Nanobody design against ribosomal protein uL22

The target was uL22, a protein of the large ribosomal subunit. The site was a largely helical surface combining small and hydrophobic side chains with polar, acidic and basic ones, and the binder was a nanobody (VHH). All structures and binding effects described here were computed, and none has been tested experimentally.

Target sequence: MPIRAIHRNFGMSPSKVRRLLHLIKGKPVNDAIAAIQVSPSPAAKALVKVIKSAVANAENNAMMNPDSLKIVEAFANEALKLKRYRPQSRGRISPIIRRSCHITIGVDEEVSNGS

Starting nanobody, numbered sequentially rather than by an antibody scheme: QVQLVESGGGSVQAGGSLRLSCAASGRTSSILLIAWFRQAPGKERENVAVINWGDGNTYYAESVKGRFTISRDNAKNTVYLQMNSLKPEDTAVYYCAAWASDSRGDDDYGPFSYWGQGTQVTVSS

In silico complex, binder last:
Amino acid sequence: MPIRAIHRNFGMSPSKVRRLLHLIKGKPVNDAIAAIQVSPSPAAKALVKVIKSAVANAENNAMMNPDSLKIVEAFANEALKLKRYRPQSRGRISPIIRRSCHITIGVDEEVSNGS
Amino acid sequence: QVQLVESGGGSVQAGGSLRLSCAASGRTSSILLIAWFRQAPGKERENVAVINWGDGNTYYAESVKGRFTISRDNAKNTVYLQMNSLKPEDTAVYYCAAWASDSRGDDDYGPFSYWGQGTQVTVSS
Repeated sequence: MPIRAIHRNFGMSPSKVRRLLHLIKGKPVNDAIAAIQVSPSPAAKALVKVIKSAVANAENNAMMNPDSLKIVEAFANEALKLKRYRPQSRGRISPIIRRSCHITIGVDEEVSNGS
Repeated sequence: QVQLVESGGGSVQAGGSLRLSCAASGRTSSILLIAWFRQAPGKERENVAVINWGDGNTYYAESVKGRFTISRDNAKNTVYLQMNSLKPEDTAVYYCAAWASDSRGDDDYGPFSYWGQGTQVTVSS
């Protein structure tokens, strides 16, 4: 069973996050971090933190070697849509819909062929 | 421990080229990634290129893709950043950074916990 970390309610739509998730799914953790580290987007920074959390969970809770981990799960689910209303002024109210997602990263030890 | 020393900075005109070098020493067998970062005055430090020490895979920021090339010379434990078609916005202090298996990077720059002192690159119009 993969060792997971979840970043709940990240304030970006799932589609924007999934673009970055495709870059990292199936990669060794080293390459996954390298691939997204060069992106300035807030989603990329959040993903690096989630990956680091998953690695720390694997090291601390499952006694895995951080250097041998790969990304086996990388997905974003849409979180609850929240309607916000602007503070009332001039007698008008405008609804604001803020999209968010839950980011899940799972890591497991790299399976080598042989030896 | 890993030590990193940058060199090759300087001044050039727009459209010119420079090659930065990063010499790694110490426990270089523990290195996983080498990266180049840059920091312009008043801006946050940004990652521009990364190379996987083991397999040589390279990754680039969109702002430099096609103009910068990161490479390595395993015989000398040296990583290069070839910077072509330089623009005034490339002006910054450039830093070499390493992620090594014996380190815990927990700052805003990912896993990178070993840093050089930086080398200035200035691109004039």

In the starting model, the binder's CDR2 lay over target D31, A34 and A35, while L33 in CDR1 met target N30 and A34. CDR3 reached target N30, I33, Q37, K52 and E59, and the framework contacted target Q37, V38 and K45. Each round edited the working design, the best so far, and was compared with it. Edits always refer to binder positions.

In round 1, Y109H in CDR3 yielded a binder predicted to be about equivalent to the starting design. The tyrosine had a backbone hydrogen bond with target Q37, whereas histidine only grazed that residue. The bond apparently mattered little, and the edit was not kept.

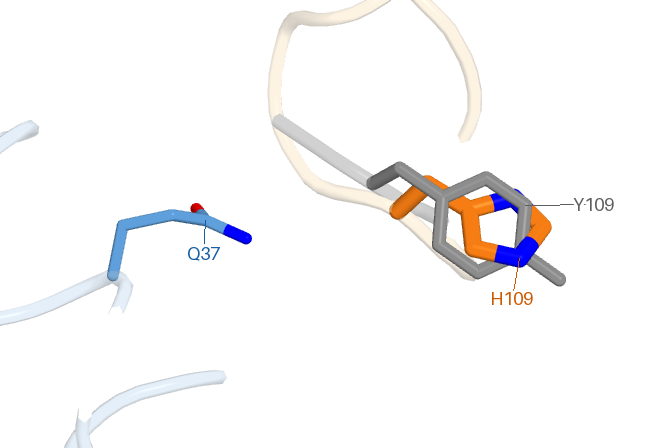
Y109H beside target Q37, with the old side chain in gray, the new one in orange and target residues in blue. These views use one predicted model apiece and draw its polar contacts as dashes; the text counts only contacts that most of the models share.

In round 2, the variant with D55N in CDR2 and R104H in CDR3 was expected to bind more strongly than the working design. Binder D55 had placed a negative charge near target D31. The neutral asparagine hydrogen-bonded to D31 instead, and binder N57 gained a bond to it too. H104 gave up the arginine's salt bridge with target E59. Relief of charge repulsion is a plausible explanation, although neither edit was tested alone. Both were carried forward.

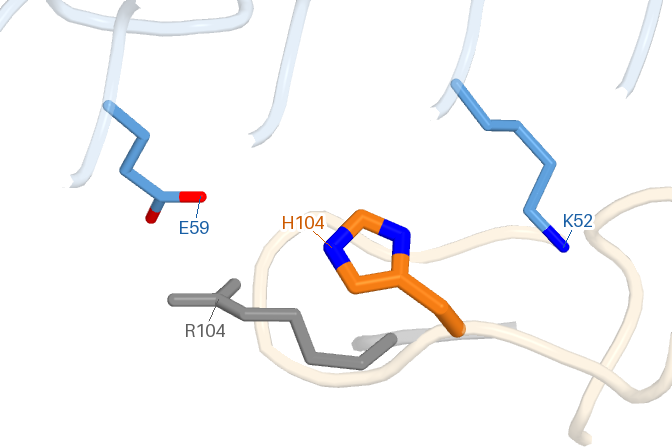
R104H with target K52 and E59.

In round 3, with G54N included in CDR2, the binder was predicted to track the working design closely. Neither glycine nor asparagine made a lasting contact with the target, so the added amide had no evident partner. The edit was set aside.

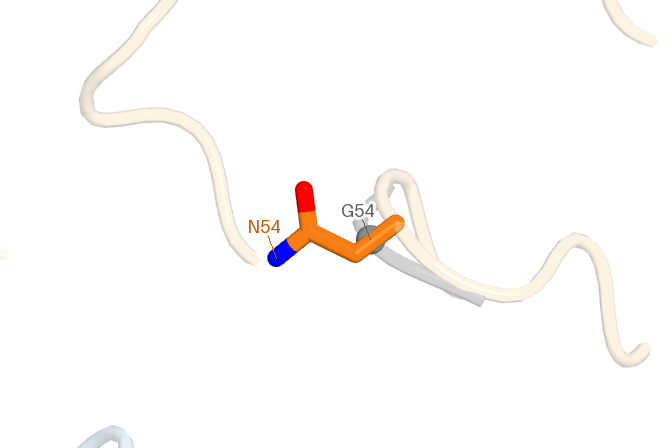
G54N, with no target residue near enough to be drawn.

In round 4, following N52F in CDR2 and D107R in CDR3, modeled binding was far weaker. Binder N52 had hydrogen-bonded to target D31, and D107 had brushed target K52, but the variant could not be placed reliably. A phenyl ring may have crowded the helix, or arginine may have been repelled by the target's lysines. Both edits were dropped.

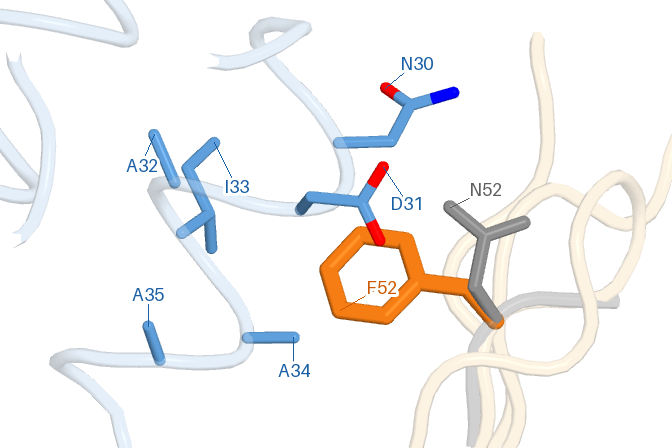
N52F laid onto the earlier design's pose, with target N30 through A35.

In round 5, introducing Y109N left the predicted affinity about unchanged. The backbone bond to target Q37 disappeared, and the asparagine found no stable contact. As in round 1, the interface seemed able to spare this tyrosine. The working design stayed as it was.

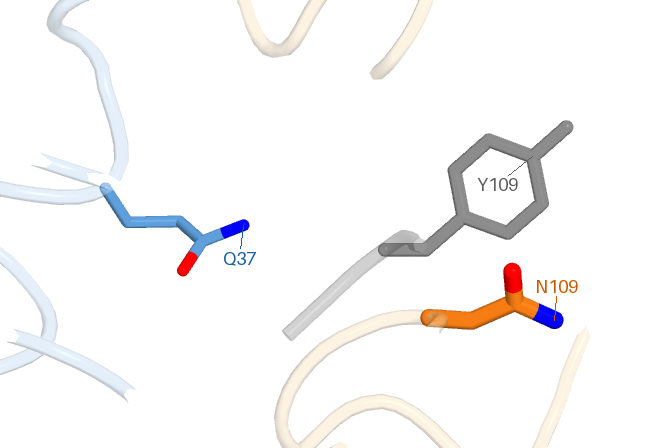
Y109N beside target Q37.

In round 6, N55G and D107T together yielded a binder computed to be level with the working design. Glycine lost the hydrogen bond to target D31, and threonine lost a faint contact with target K52. This suggests that any benefit at binder position 55 in round 2 came more from removing the charge than from adding a bond. Neither edit was kept.

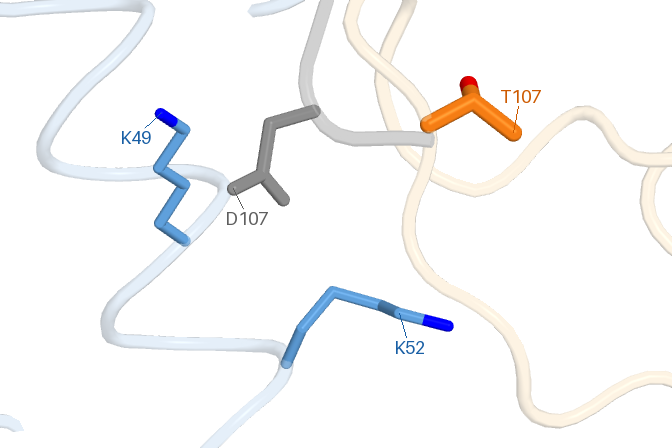
D107T with target K49 and K52.

In round 7, the W99Y variant, edited in CDR3, was expected to show stronger binding than the working design. Tryptophan had rested against target N30 and I33. The smaller tyrosine only skimmed them, while binder L32 in CDR1 came into contact with target N30. The loops may have settled differently, but the contacts alone did not clearly explain the gain. W99Y joined the working design.

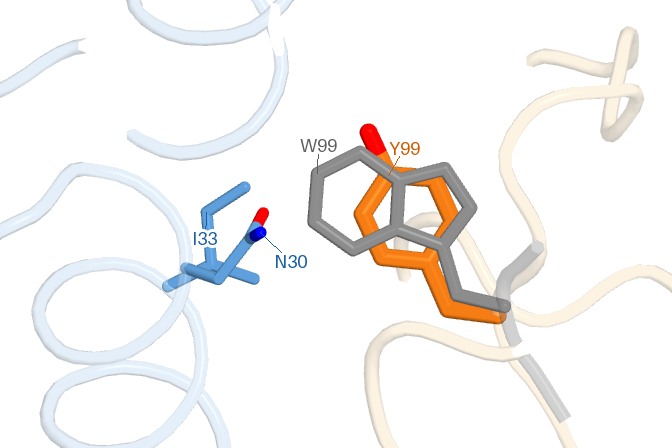
W99Y with target N30 and I33.

In round 8, with N52H and the CDR3 edit D108Y included, the binder was predicted to underperform the working design. Histidine preserved the hydrogen bond to target D31 and pressed against target N30 and D31, while Y108 lost the aspartate's slight contact with target K45. Binder N47 and V50 gained contacts with target V38 and Q37, respectively. The added contacts did not account for the decline, though a ring at position 52 may have fitted awkwardly. The pair was discarded.

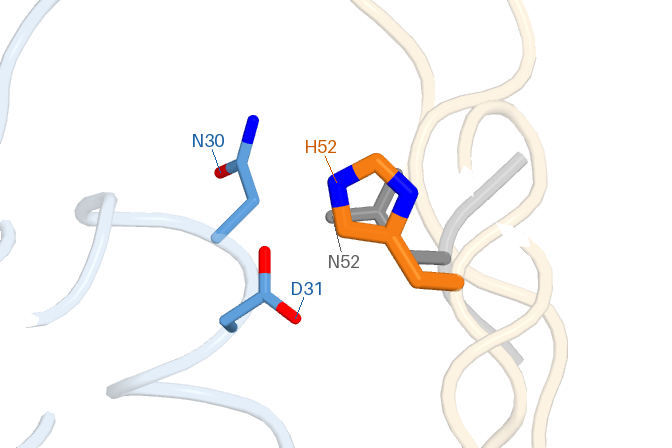
N52H with target N30 and D31.

In round 9, following Y99M and the CDR3 edit D106E, the binder was modeled to bind about as strongly as before. Methionine restored close contact with target N30 and I33, and E106 lost a marginal contact with target K49. Since methionine touched the same residues as tryptophan had, that contact was probably not itself a liability; the bulk of the indole may have been. Neither edit was retained.

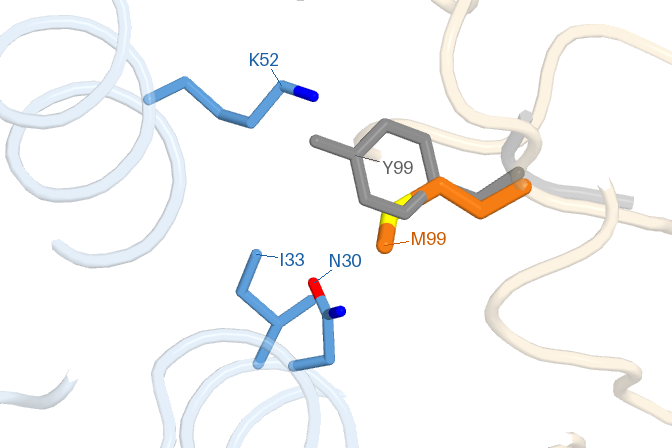
Y99M with target N30, I33 and K52.

In round 10, introducing Y59F in CDR2 along with Y109N made little difference to the predicted affinity. Binder Y59 had hydrogen-bonded to target D31 and lain against target D31, A34 and A35. Phenylalanine kept that packing without the bond, suggesting that the hydroxyl was dispensable. N109 made only glancing contact with target Q37, while binder N57 and P111 moved against target D31 and Q37, respectively. The working design was unchanged.

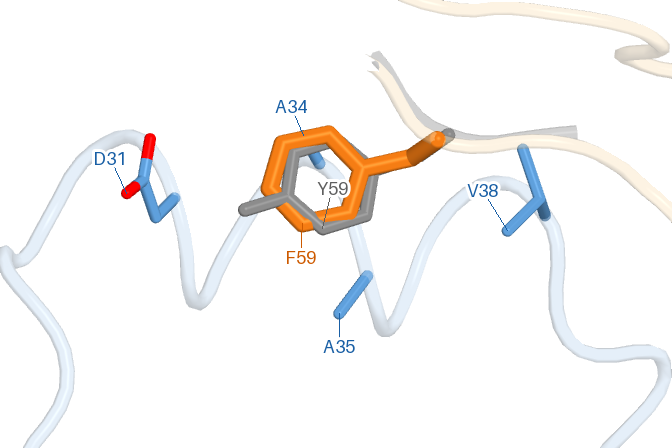
Y59F with target D31, A34, A35 and V38.

In round 11, Y59R with Y109T yielded a far looser binder in the predictions. No dependable binding arrangement emerged. Because position 109 had tolerated two other replacements, suspicion fell on the arginine, whose flexible, charged side chain would be a poor substitute for a flat ring over the target's alanines. A problem specific to threonine could not be excluded, and both edits were dropped.

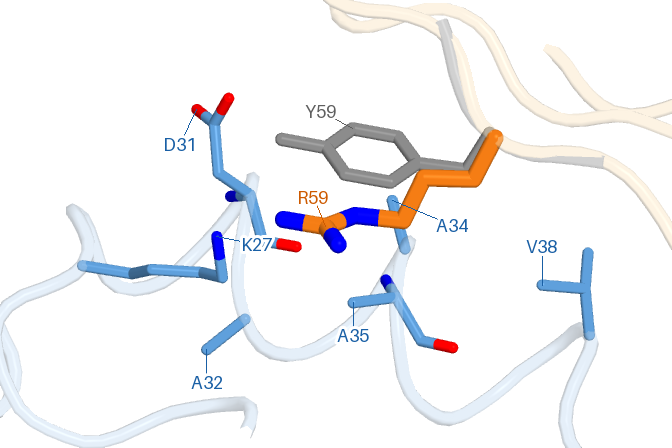
Y59R laid onto the earlier design's pose, with target K27, D31, A32, A34, A35 and V38.

In round 12, the variant carrying N52R and Y59L was expected to bind far more weakly than the working design. Both original residues had hydrogen-bonded to target D31, and the model no longer settled on a clear complex. Arginine may have been too long for its space despite the nearby acid, and leucine may have covered target A34 and A35 less well than a ring. Either could have been responsible, and neither was kept.

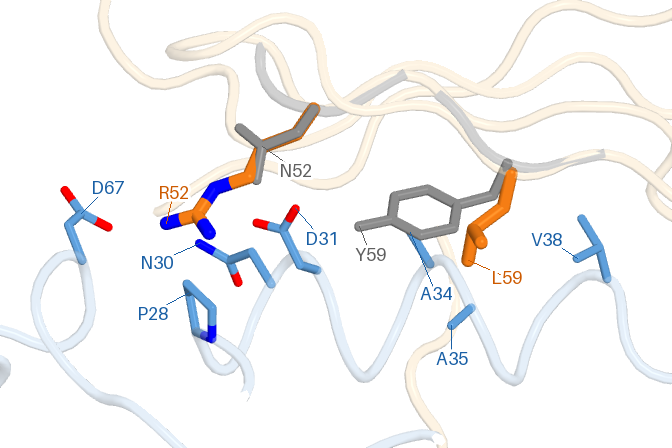
Y59L and N52R laid onto the earlier design's pose, with target P28, N30, D31, A34, A35, V38 and D67.

In round 13, with D108N included, the binder was predicted to keep pace with the working design. A weak contact with target K45 became a hydrogen bond. Bonds to an exposed lysine compete with water, and the edit also removed a complementary charge, which may explain why nothing was gained. It was not carried forward.

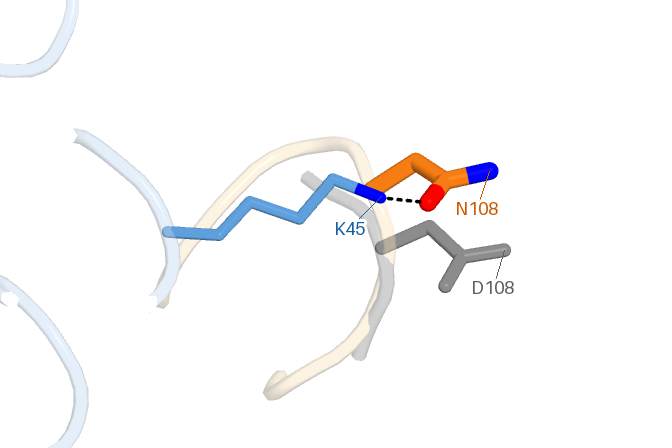
D108N beside target K45.

In round 14, following N52Y alone, computed binding was far weaker. The asparagine that had bonded to target D31 was gone, and no credible placement on the target was found. This isolated position 52 as sensitive and, with rounds 4, 8 and 12, suggested that it had little room for large side chains. The edit was rejected.

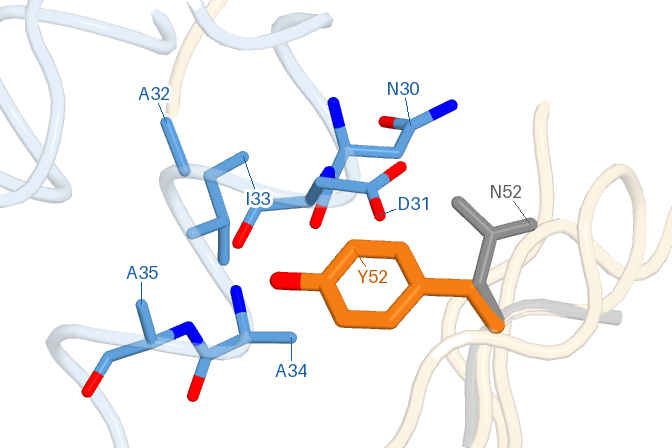
N52Y laid onto the earlier design's pose, with target N30 through A35.

In round 15, introducing N52V and D108P left the modeled affinity roughly where it was. Valine replaced the hydrogen bond to target D31 with nonpolar contact against target N30 and D31, and proline stayed at the fringe of target K45. Small size therefore appeared more important at position 52 than hydrogen bonding. The pair was not kept.

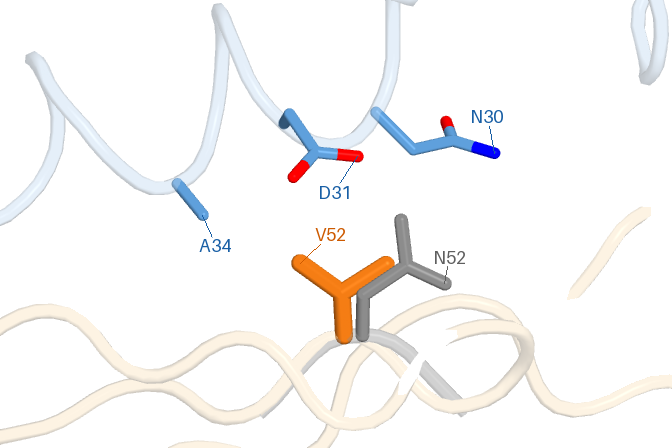
N52V with target N30, D31 and A34.

In round 16, N52V with the CDR3 edit G105E yielded a binder predicted to match the working design. Valine again sat against target N30 and D31. Glutamate leaned on target K52 in place of the glycine's backbone hydrogen bond, without forming a salt bridge. Binder P111 shifted from target I33 to Q37, and binder L32 lost target N30. These rearrangements seemed to carry no net cost, and the working design stood.

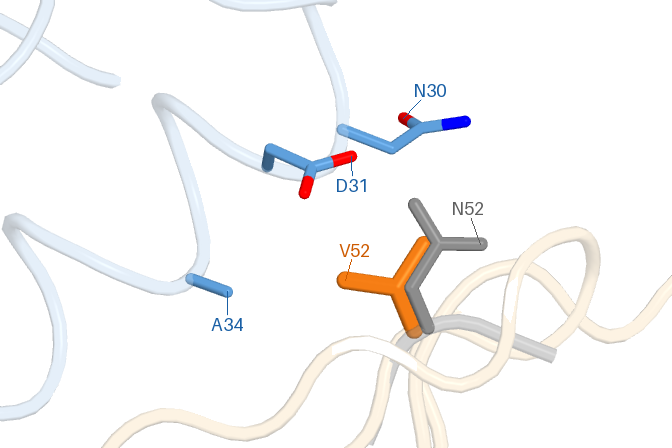
N52V in this variant, with target N30, D31 and A34.

In round 17, the variant with L32Y in CDR1 and G54N was expected to bind more strongly than the working design. Tyrosine kept the leucine's contact with target N30 and extended to target D67. N54 hydrogen-bonded to D67 as well, where glycine had made no stable contact. G54N alone had been neutral in an earlier background, so the tyrosine may have supplied the gain or helped bring the asparagine within reach; L32Y was never tested alone. Both edits were kept.

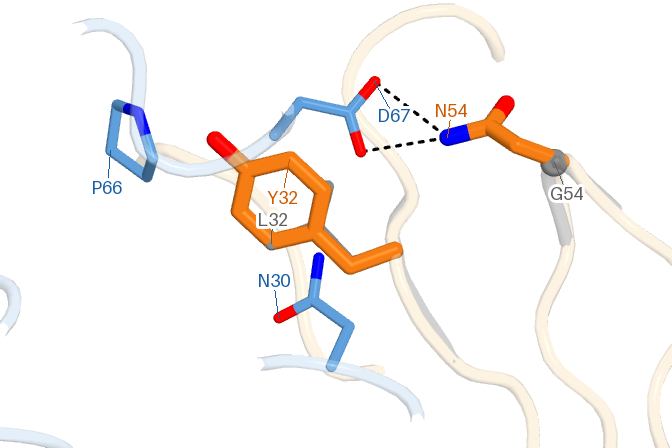
L32Y and G54N with target N30, P66 and D67.

The best design overall carried L32Y, G54N, D55N, W99Y and R104H. It was predicted to bind far better than the starting nanobody, and its interface was modeled with confidence.

Final sequence: QVQLVESGGGSVQAGGSLRLSCAASGRTSSIYLIAWFRQAPGKERENVAVINWNNGNTYYAESVKGRFTISRDNAKNTVYLQMNSLKPEDTAVYYCAAYASDSHGDDDYGPFSYWGQGTQVTVSS

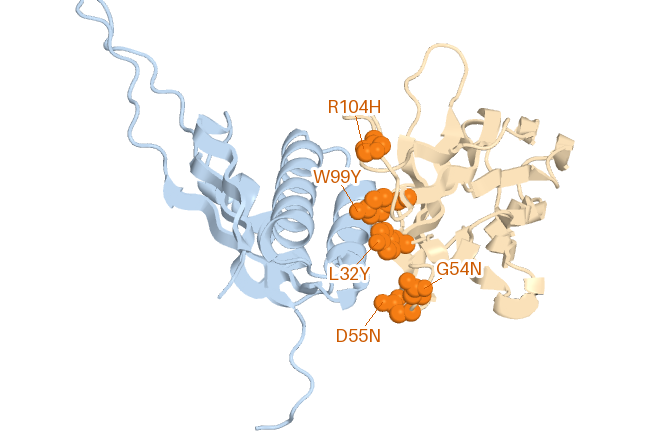
The whole final complex, with the target in pale blue, the binder in pale orange and side chains that differ from the start as orange spheres.

For this target, the predictions favored neutral polar groups around its acidic residues. Binder N52, N55, N57 and Y59 all hydrogen-bonded to target D31, although individual bonds could be spared, and binder Y32 and N54 extended the interface to target D67. Position 52 appeared to need a compact side chain, asparagine or valine, and position 59 an aromatic ring over target A34 and A35. At position 99, tyrosine was preferred to tryptophan, and methionine also appeared acceptable.

Binder L33, V50 and P111 covered the hydrophobic patch at target I33 and A34, N47 and F112 met target Q37, and D107 formed a salt bridge with target K49 in the final model. Of these, only D107 was varied, and it seemed replaceable by threonine. Most edits across positions 105 to 109 came with little predicted change. The predictions argued most clearly against bulk at position 52 and, less directly, against a negative charge beside target D31 or the loss of the ring at position 59.